Engineer: The target is a plasmid stabilization protein from unclassified Opitutaceae: MPPGYDFSLSSKAIRSLLGASTRWRRMTMDAIEQLAGNPFAEADLKESSSEGRTYPVVVRENIIITYWVDHGARIVHVMLIEFVKD

The starting nanobody is: QVQLQESGGGLVQPGGSLRLSCAASGFTGDFLIMGWFRQAPGKEREFVAASLRIRGRTNYADSVKGRFTISTDNAKNTVYLQMNSLNSGDTAVYYCAAITRYSGRLTGPESYAYWGQGTQVTVSS

Backbone model:
Amino acid sequence: MPPGYDFSLSSKAIRSLLGASTRWRRMTMDAIEQLAGNPFAEADLKESSSEGRTYPVVVRENIIITYWVDHGARIVHVMLIEFVKD
Amino acid sequence: QVQLQESGGGLVQPGGSLRLSCAASGFTGDFLIMGWFRQAPGKEREFVAASLRIRGRTNYADSVKGRFTISTDNAKNTVYLQMNSLNSGDTAVYYCAAITRYSGRLTGPESYAYWGQGTQVTVSS
């Protein structure tokens, strides 16, 4: 049974977390740990660049996480964290 | 109350194209996800495509990848489905659907709280 992956946060992701409430930060960190613990899980959505590269996107409640999985390094790289008001 | 209204259905020859539209009204917050399902006679309603409203982050059913494109116009609270290279297997009633609070499977109809009345797409020679 392989262990989960580590994770990293971009500077944009860090700024989003620093600007969030304690509740939102806690929920977001839980979601990131779930992604790192299940690095092969299928994402909810994909974001395509004009260059054809795609990035997985997961949605947890009102939290949107854009990431990619570096299987060579065994790291989930979190690129963006966005919070959507209901 | 929240209402979704589809338009753009019709009769088209194999290989043809149609563009469906779905306008949302009655919302006071942000939609999170808008999508399309379809149902052919005698079959279960199946997922076609969905998009995160704020930015074009998408999911497509395998049967439509490369032929269908979902897009959004946030200013109009509208989602579009451009359908190209249509074949007889695409004949169905197409339903617009929306999630305002996501807590489940994107491709399952049970995750969607709001539904349009449907628009018929018929592909025949």

How does it sit?

Analyst: Mostly against the target's strands. CDR2 meets the stretch from D44 to E47, along with I64 and E82. CDR1 rests on target V59 and V84, while CDR3 reaches D44, L45, V59 and E61. Numbering is sequential along each chain, not by an antibody scheme. All structures and outcomes here are computed, not measured.

Engineer: Binder L52, in CDR2, lies against target I64. Would L52->W bind better or worse than the starting baseline?

Analyst: Far worse, by prediction. No reliable binding arrangement emerges, perhaps because the rigid indole fits poorly there.

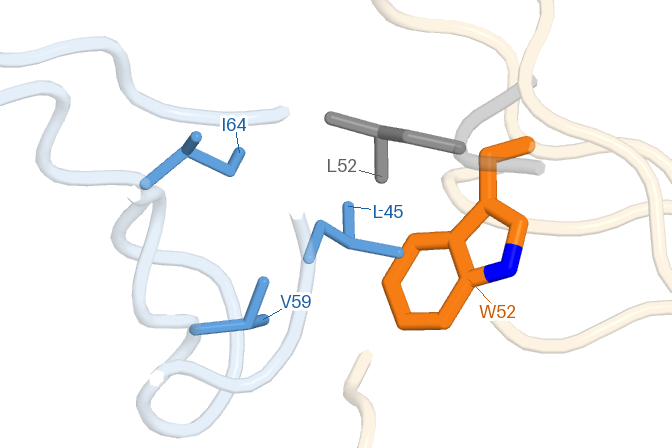
L52->W near target L45, V59 and I64, with the old side chain gray, the new one orange and target residues blue. These views use one predicted model apiece and draw its polar contacts as dashes; the text counts only contacts that most of the models share.

Engineer: In CDR3, L106 rests on target L45. Does L106->Q compromise recognition?

Analyst: Yes, severely in the model, which cannot place the mutant with confidence. A polar amide is probably a poor partner for the target's leucine.

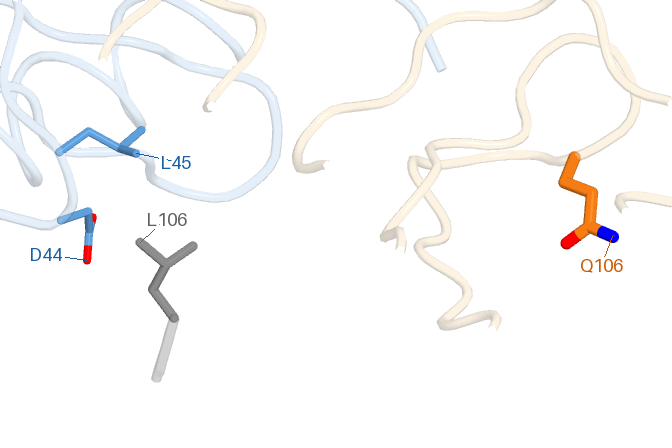
L106->Q overlaid on the baseline's pose, near target D44 and L45.

Engineer: CDR2's N59 hydrogen-bonds to the backbone of target D44. Would N59->E + L106->S, which also replaces that leucine, outcompete the baseline?

Analyst: No, it is expected to lose heavily, and its placement is uncertain. Glutamate may be repelled by target D44, and serine offers L45 little nonpolar surface. Either could be responsible.

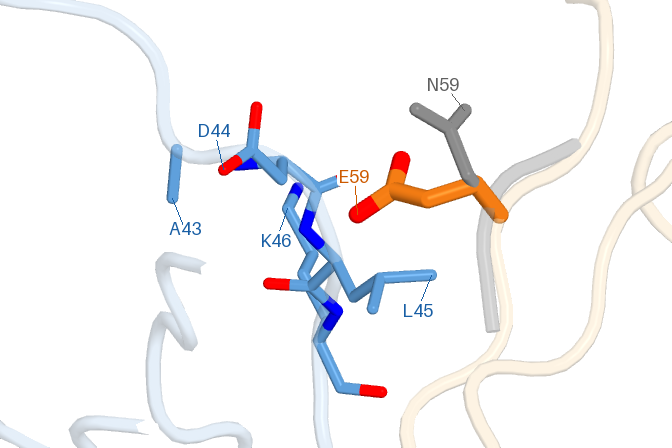
N59->E overlaid on the baseline's pose, near target D44, L45 and K46.

Engineer: CDR2's R57 lies on target L45, E47 and V57 and forms salt bridges with E47 and E82. CDR3's S103 has no lasting contact. Assume R57->S + S103->T. Is binding predicted to drop?

Analyst: No, it's predicted to rise, making this the baseline. Binder S57 hydrogen-bonds to target E47, and T103 stays clear. Binder R55 gains a hydrogen bond to target T66, though I54 leaves target V84. Two arginines may have crowded the same acidic patch, but neither mutation is isolated.

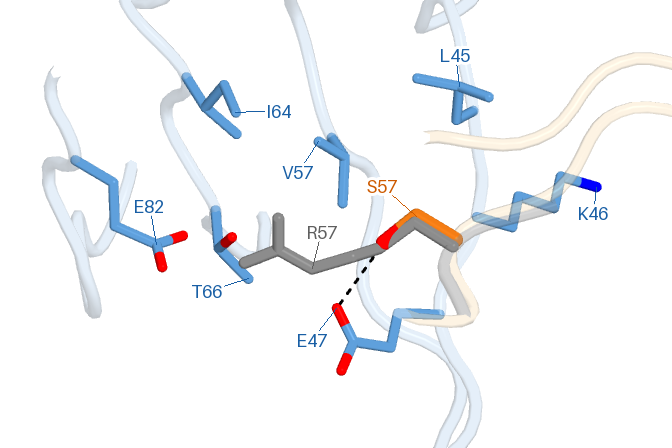
R57->S near target L45, E47, V57 and E82.

Engineer: In CDR1, D30 grazes target K85, and L32 now contacts target V59, I64 and V84. Is D30->E + L32->V better or worse?

Analyst: Predicted binding is better, so both mutations join the baseline. E30 makes a backbone hydrogen bond with target K85, V32 sits against target N62 and V84, and binder S57 picks up target V57. The smaller valine may let the loop settle closer, though the credit could belong to either change.

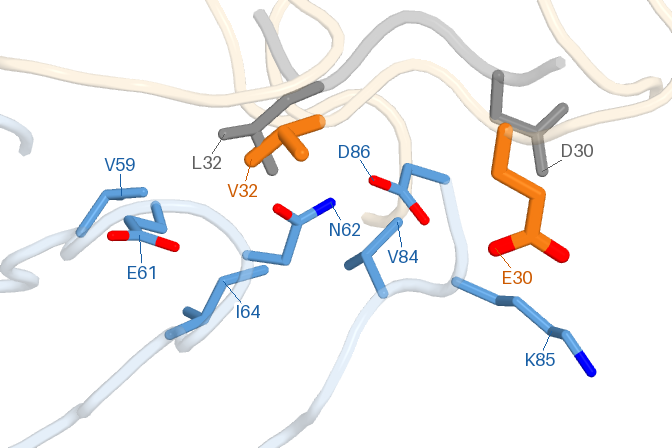
D30->E + L32->V near target N62, I64, V84 and K85.

Engineer: Binder L52 now touches both target L45 and I64. Does L52->V compromise recognition?

Analyst: Yes, the predicted loss is large. Valine keeps both partners, and binder N59 adds contact with target L45, so the contacts don't explain it. Leucine's exact shape may matter.

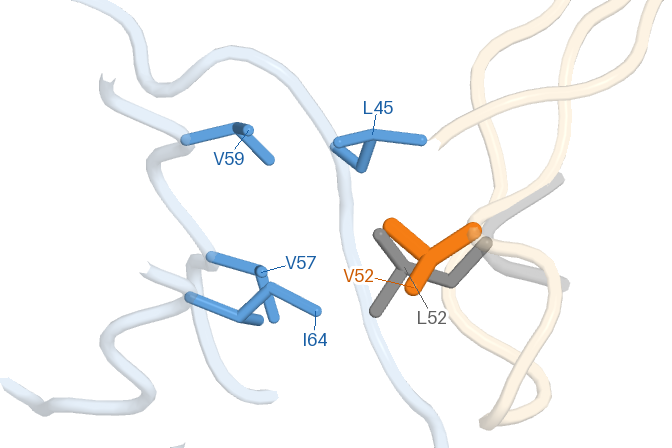
L52->V near target L45, V57, V59 and I64.

Engineer: In CDR2, R55 forms salt bridges with target E47 and E82 and a hydrogen bond with T66. T58 pairs its backbone with target K46. Would R55->L + T58->L outcompete the baseline?

Analyst: No, it is predicted to fall far behind, with no dependable pose. Leucine cannot pair with acidic groups, and losing the strand-favoring threonine might disturb the backbone pairing.

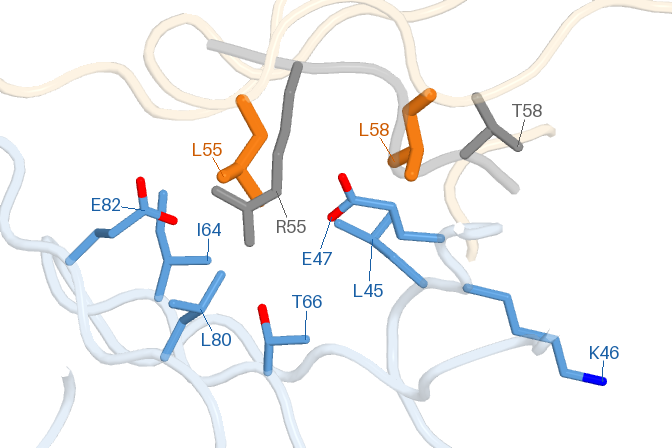
R55->L + T58->L near target K46, E47, T66 and E82.

Engineer: CDR2's S51 only brushes target L45, and CDR3's R101 lies against target E61. Assume S51->Y + R101->K. Does predicted binding drop?

Analyst: Yes, it's predicted to drop. Neither new residue holds a contact. Binder F31 and I54 move onto target V84 as V32 leaves it, and I54 loses target I64. The bulky tyrosine may shift the loops, or lysine may be a poor substitute for arginine's broad tip.

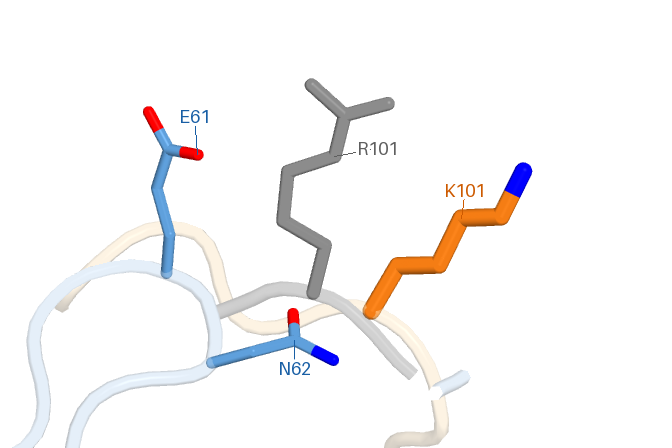
R101->K near target E61 and N62.

Engineer: CDR3's Y102 contacts target D44 and V59, hydrogen-bonds to D44, and pairs its backbone with E61. Would Y102->L bind better or worse?

Analyst: Better, the model says, and it becomes the baseline. Leucine keeps target V59 and the E61 backbone bond. It gives up target D44, which binder L106 now touches, and binder V32 leaves target N62. A snug nonpolar fit on V59 seems worth more than tyrosine's hydrogen bond.

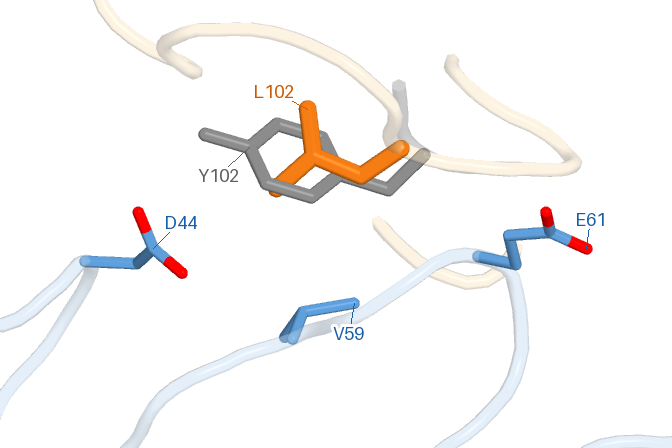
Y102->L near target D44, V59 and E61.

Engineer: Does L52->Y, replacing the leucine on target L45 and I64, compromise recognition?

Analyst: Yes, predicted recognition suffers. Tyrosine keeps target I64, reaches V84 and hydrogen-bonds to E82. But it leaves L45, and binder V32 and I54 both lose target I64. The new contacts apparently don't repay the disturbed hydrophobic cluster.

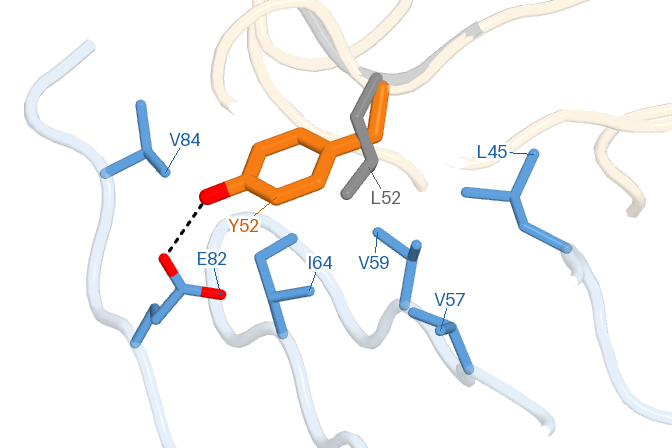
L52->Y near target L45, I64, E82 and V84.

Engineer: Binder N59 bonds to target D44's backbone and touches L45, while binder L106 covers both. Would N59->V + L106->M outcompete the baseline?

Analyst: No, it is expected to lose by a wide margin. Methionine keeps both partners and valine keeps target L45, but the hydrogen bond disappears. That loss is a plausible cause, although methionine's flexibility may also cost something.

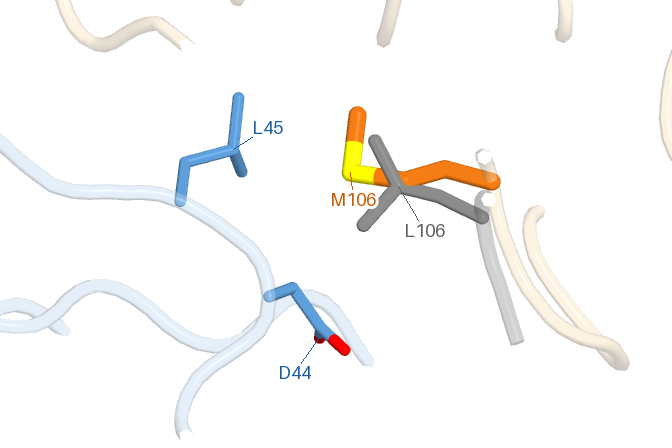
L106->M near target D44 and L45.

Engineer: Binder V32 sits on target I64 and V84. Binder R101 now forms salt bridges with target E61 and D86 and hydrogen-bonds to N62. Assume V32->L + R101->V. Is binding predicted to drop?

Analyst: Yes, a drop is predicted. L32 adds target V59, but V101 merely rests against target E61. Losing arginine's polar network is a likely contributor, though undoing the earlier change at 32 could count too.

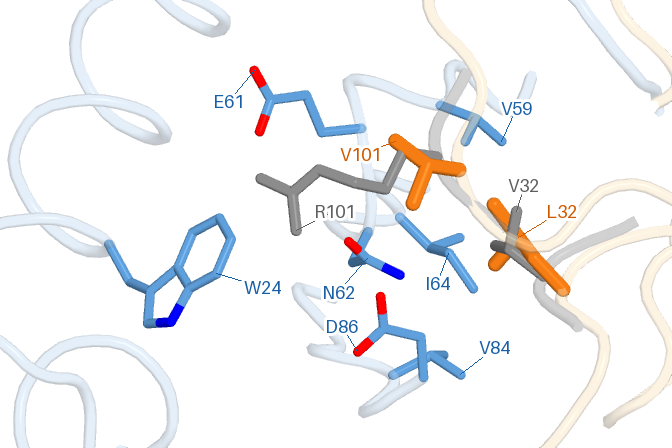
V32->L + R101->V near target V59, E61, N62, V84 and D86.

Engineer: CDR2's G56 skims target K46 and E47, and binder L52 rests on target L45 and I64. Is L52->H + G56->K better or worse?

Analyst: Far worse in the prediction, with no convincing pose. Histidine is probably ill suited to that nonpolar patch, and the loop may need glycine's flexibility.

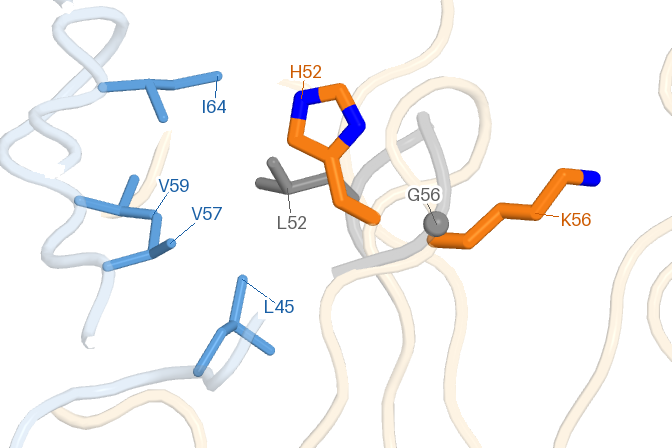
L52->H + G56->K near target L45, V57, V59 and I64.

Engineer: CDR2's I54 touches target I64, and CDR3's L102 holds target V59 and E61's backbone. Does I54->V + L102->A compromise recognition?

Analyst: Yes, it is computed to weaken. V54 makes no lasting contact, while A102 keeps the same partners. Both mutations trim nonpolar surface, which presumably loosens the fit despite binder V32 gaining target N62 and S57 gaining L45.

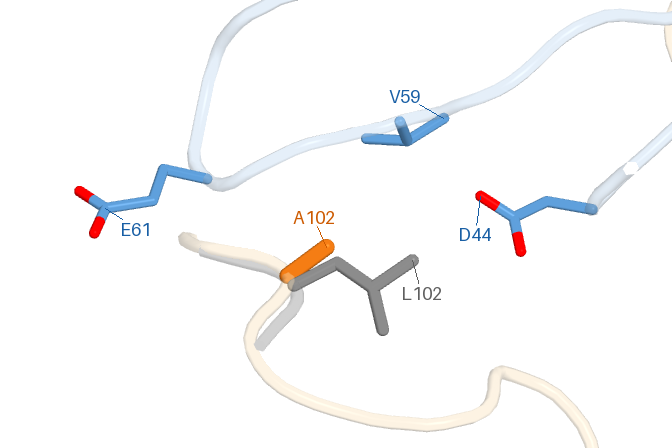
L102->A near target D44, V59 and E61.

Engineer: Would L102->S alone, at that same V59 and E61 contact, outcompete the baseline?

Analyst: No, it would be expected to lose. The contact with target V59 and the backbone bond both persist, so I infer that a small polar side chain covers the valine less well.

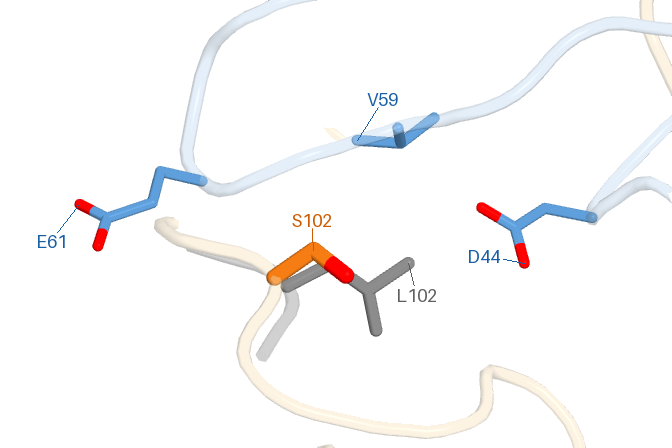
L102->S near target D44, V59 and E61.

Engineer: Binder R55 engages target E47, E82 and T66, and G56 skims target K46 and E47. Assume R55->Y + G56->N. Does predicted binding drop?

Analyst: Yes, it's predicted to fall. Tyrosine touches and hydrogen-bonds to target E82, but the salt bridges vanish, as does binder S57's bond to target E47. N56 only grazes the target. The missing positive charge is a likely cause, though glycine is lost too.

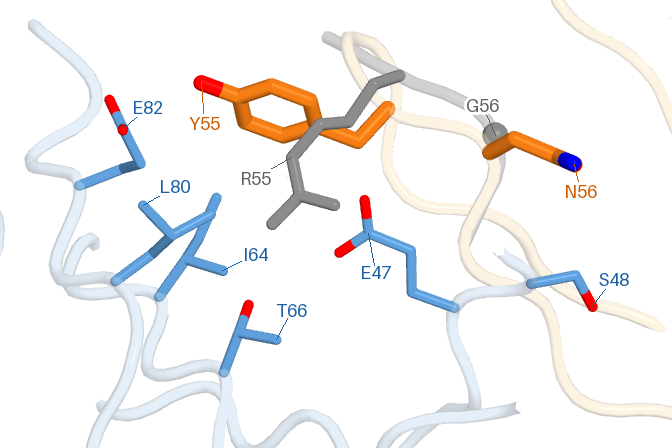
R55->Y + G56->N near target E47, S48, T66 and E82.

Engineer: Binder S57 hydrogen-bonds to target E47 and touches V57, while binder L102 rests on target V59. Is S57->T + L102->H better or worse?

Analyst: Predicted binding is far worse. Threonine contacts target L45, K46, E47 and V57 but loses the hydrogen bond. Histidine keeps leucine's contacts and bonds to target D44, as tyrosine did. Threonine may crowd the strand, or the polar ring may suit V59 poorly.

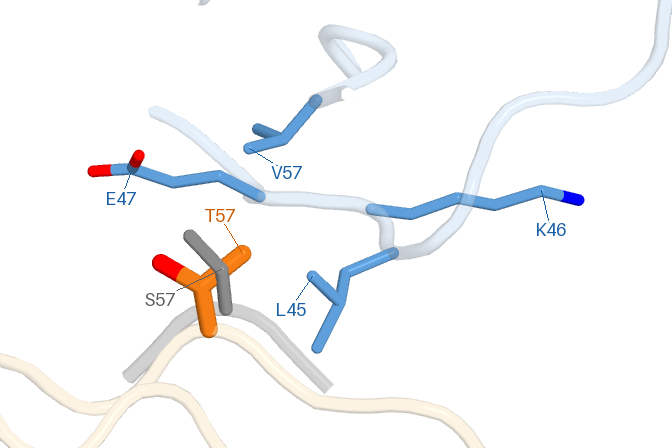
S57->T near target L45, K46, E47 and V57.

Engineer: Which design is best overall?

Analyst: The one carrying D30->E + L32->V + R57->S + Y102->L + S103->T. It is predicted to bind far better than the start, with a confidently modelled interface.

Its sequence is: QVQLQESGGGLVQPGGSLRLSCAASGFTGEFVIMGWFRQAPGKEREFVAASLRIRGSTNYADSVKGRFTISTDNAKNTVYLQMNSLNSGDTAVYYCAAITRLTGRLTGPESYAYWGQGTQVTVSS

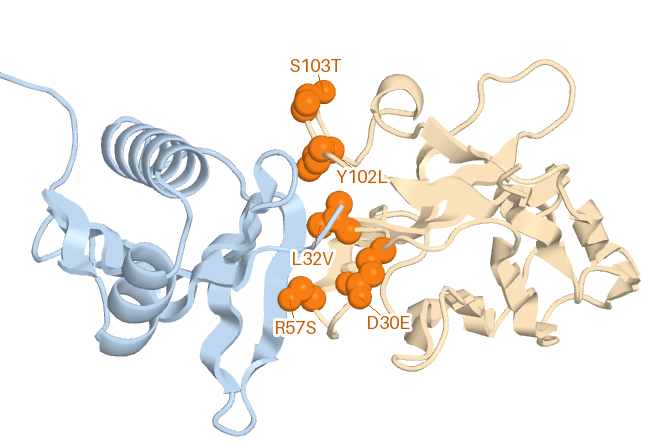
The final complex, with the target pale blue, the binder pale orange and side chains that differ from the start as orange spheres.

Engineer: What does this target want from a binder?

Analyst: The predictions favor well-fitted aliphatic side chains over target L45, V59, I64 and V84. The clearest cases are leucines at binder 52, 102 and 106, with V32 and I54 alongside. They also favor arginines beside the acidic patches: binder R55 for target E47 and E82, and R101 for E61 and D86. Along the target's D44 to E47 strand, they favor binder S57 and N59 for hydrogen bonds and T58 for backbone pairing. Support for these positions outside the leucines comes only from paired mutations.

They argue against aromatics or valine at binder 52, polar residues at 102 and 106, and removing either arginine's charge. An added hydrogen bond is no guarantee of better predicted binding when it comes at the expense of the nonpolar fit.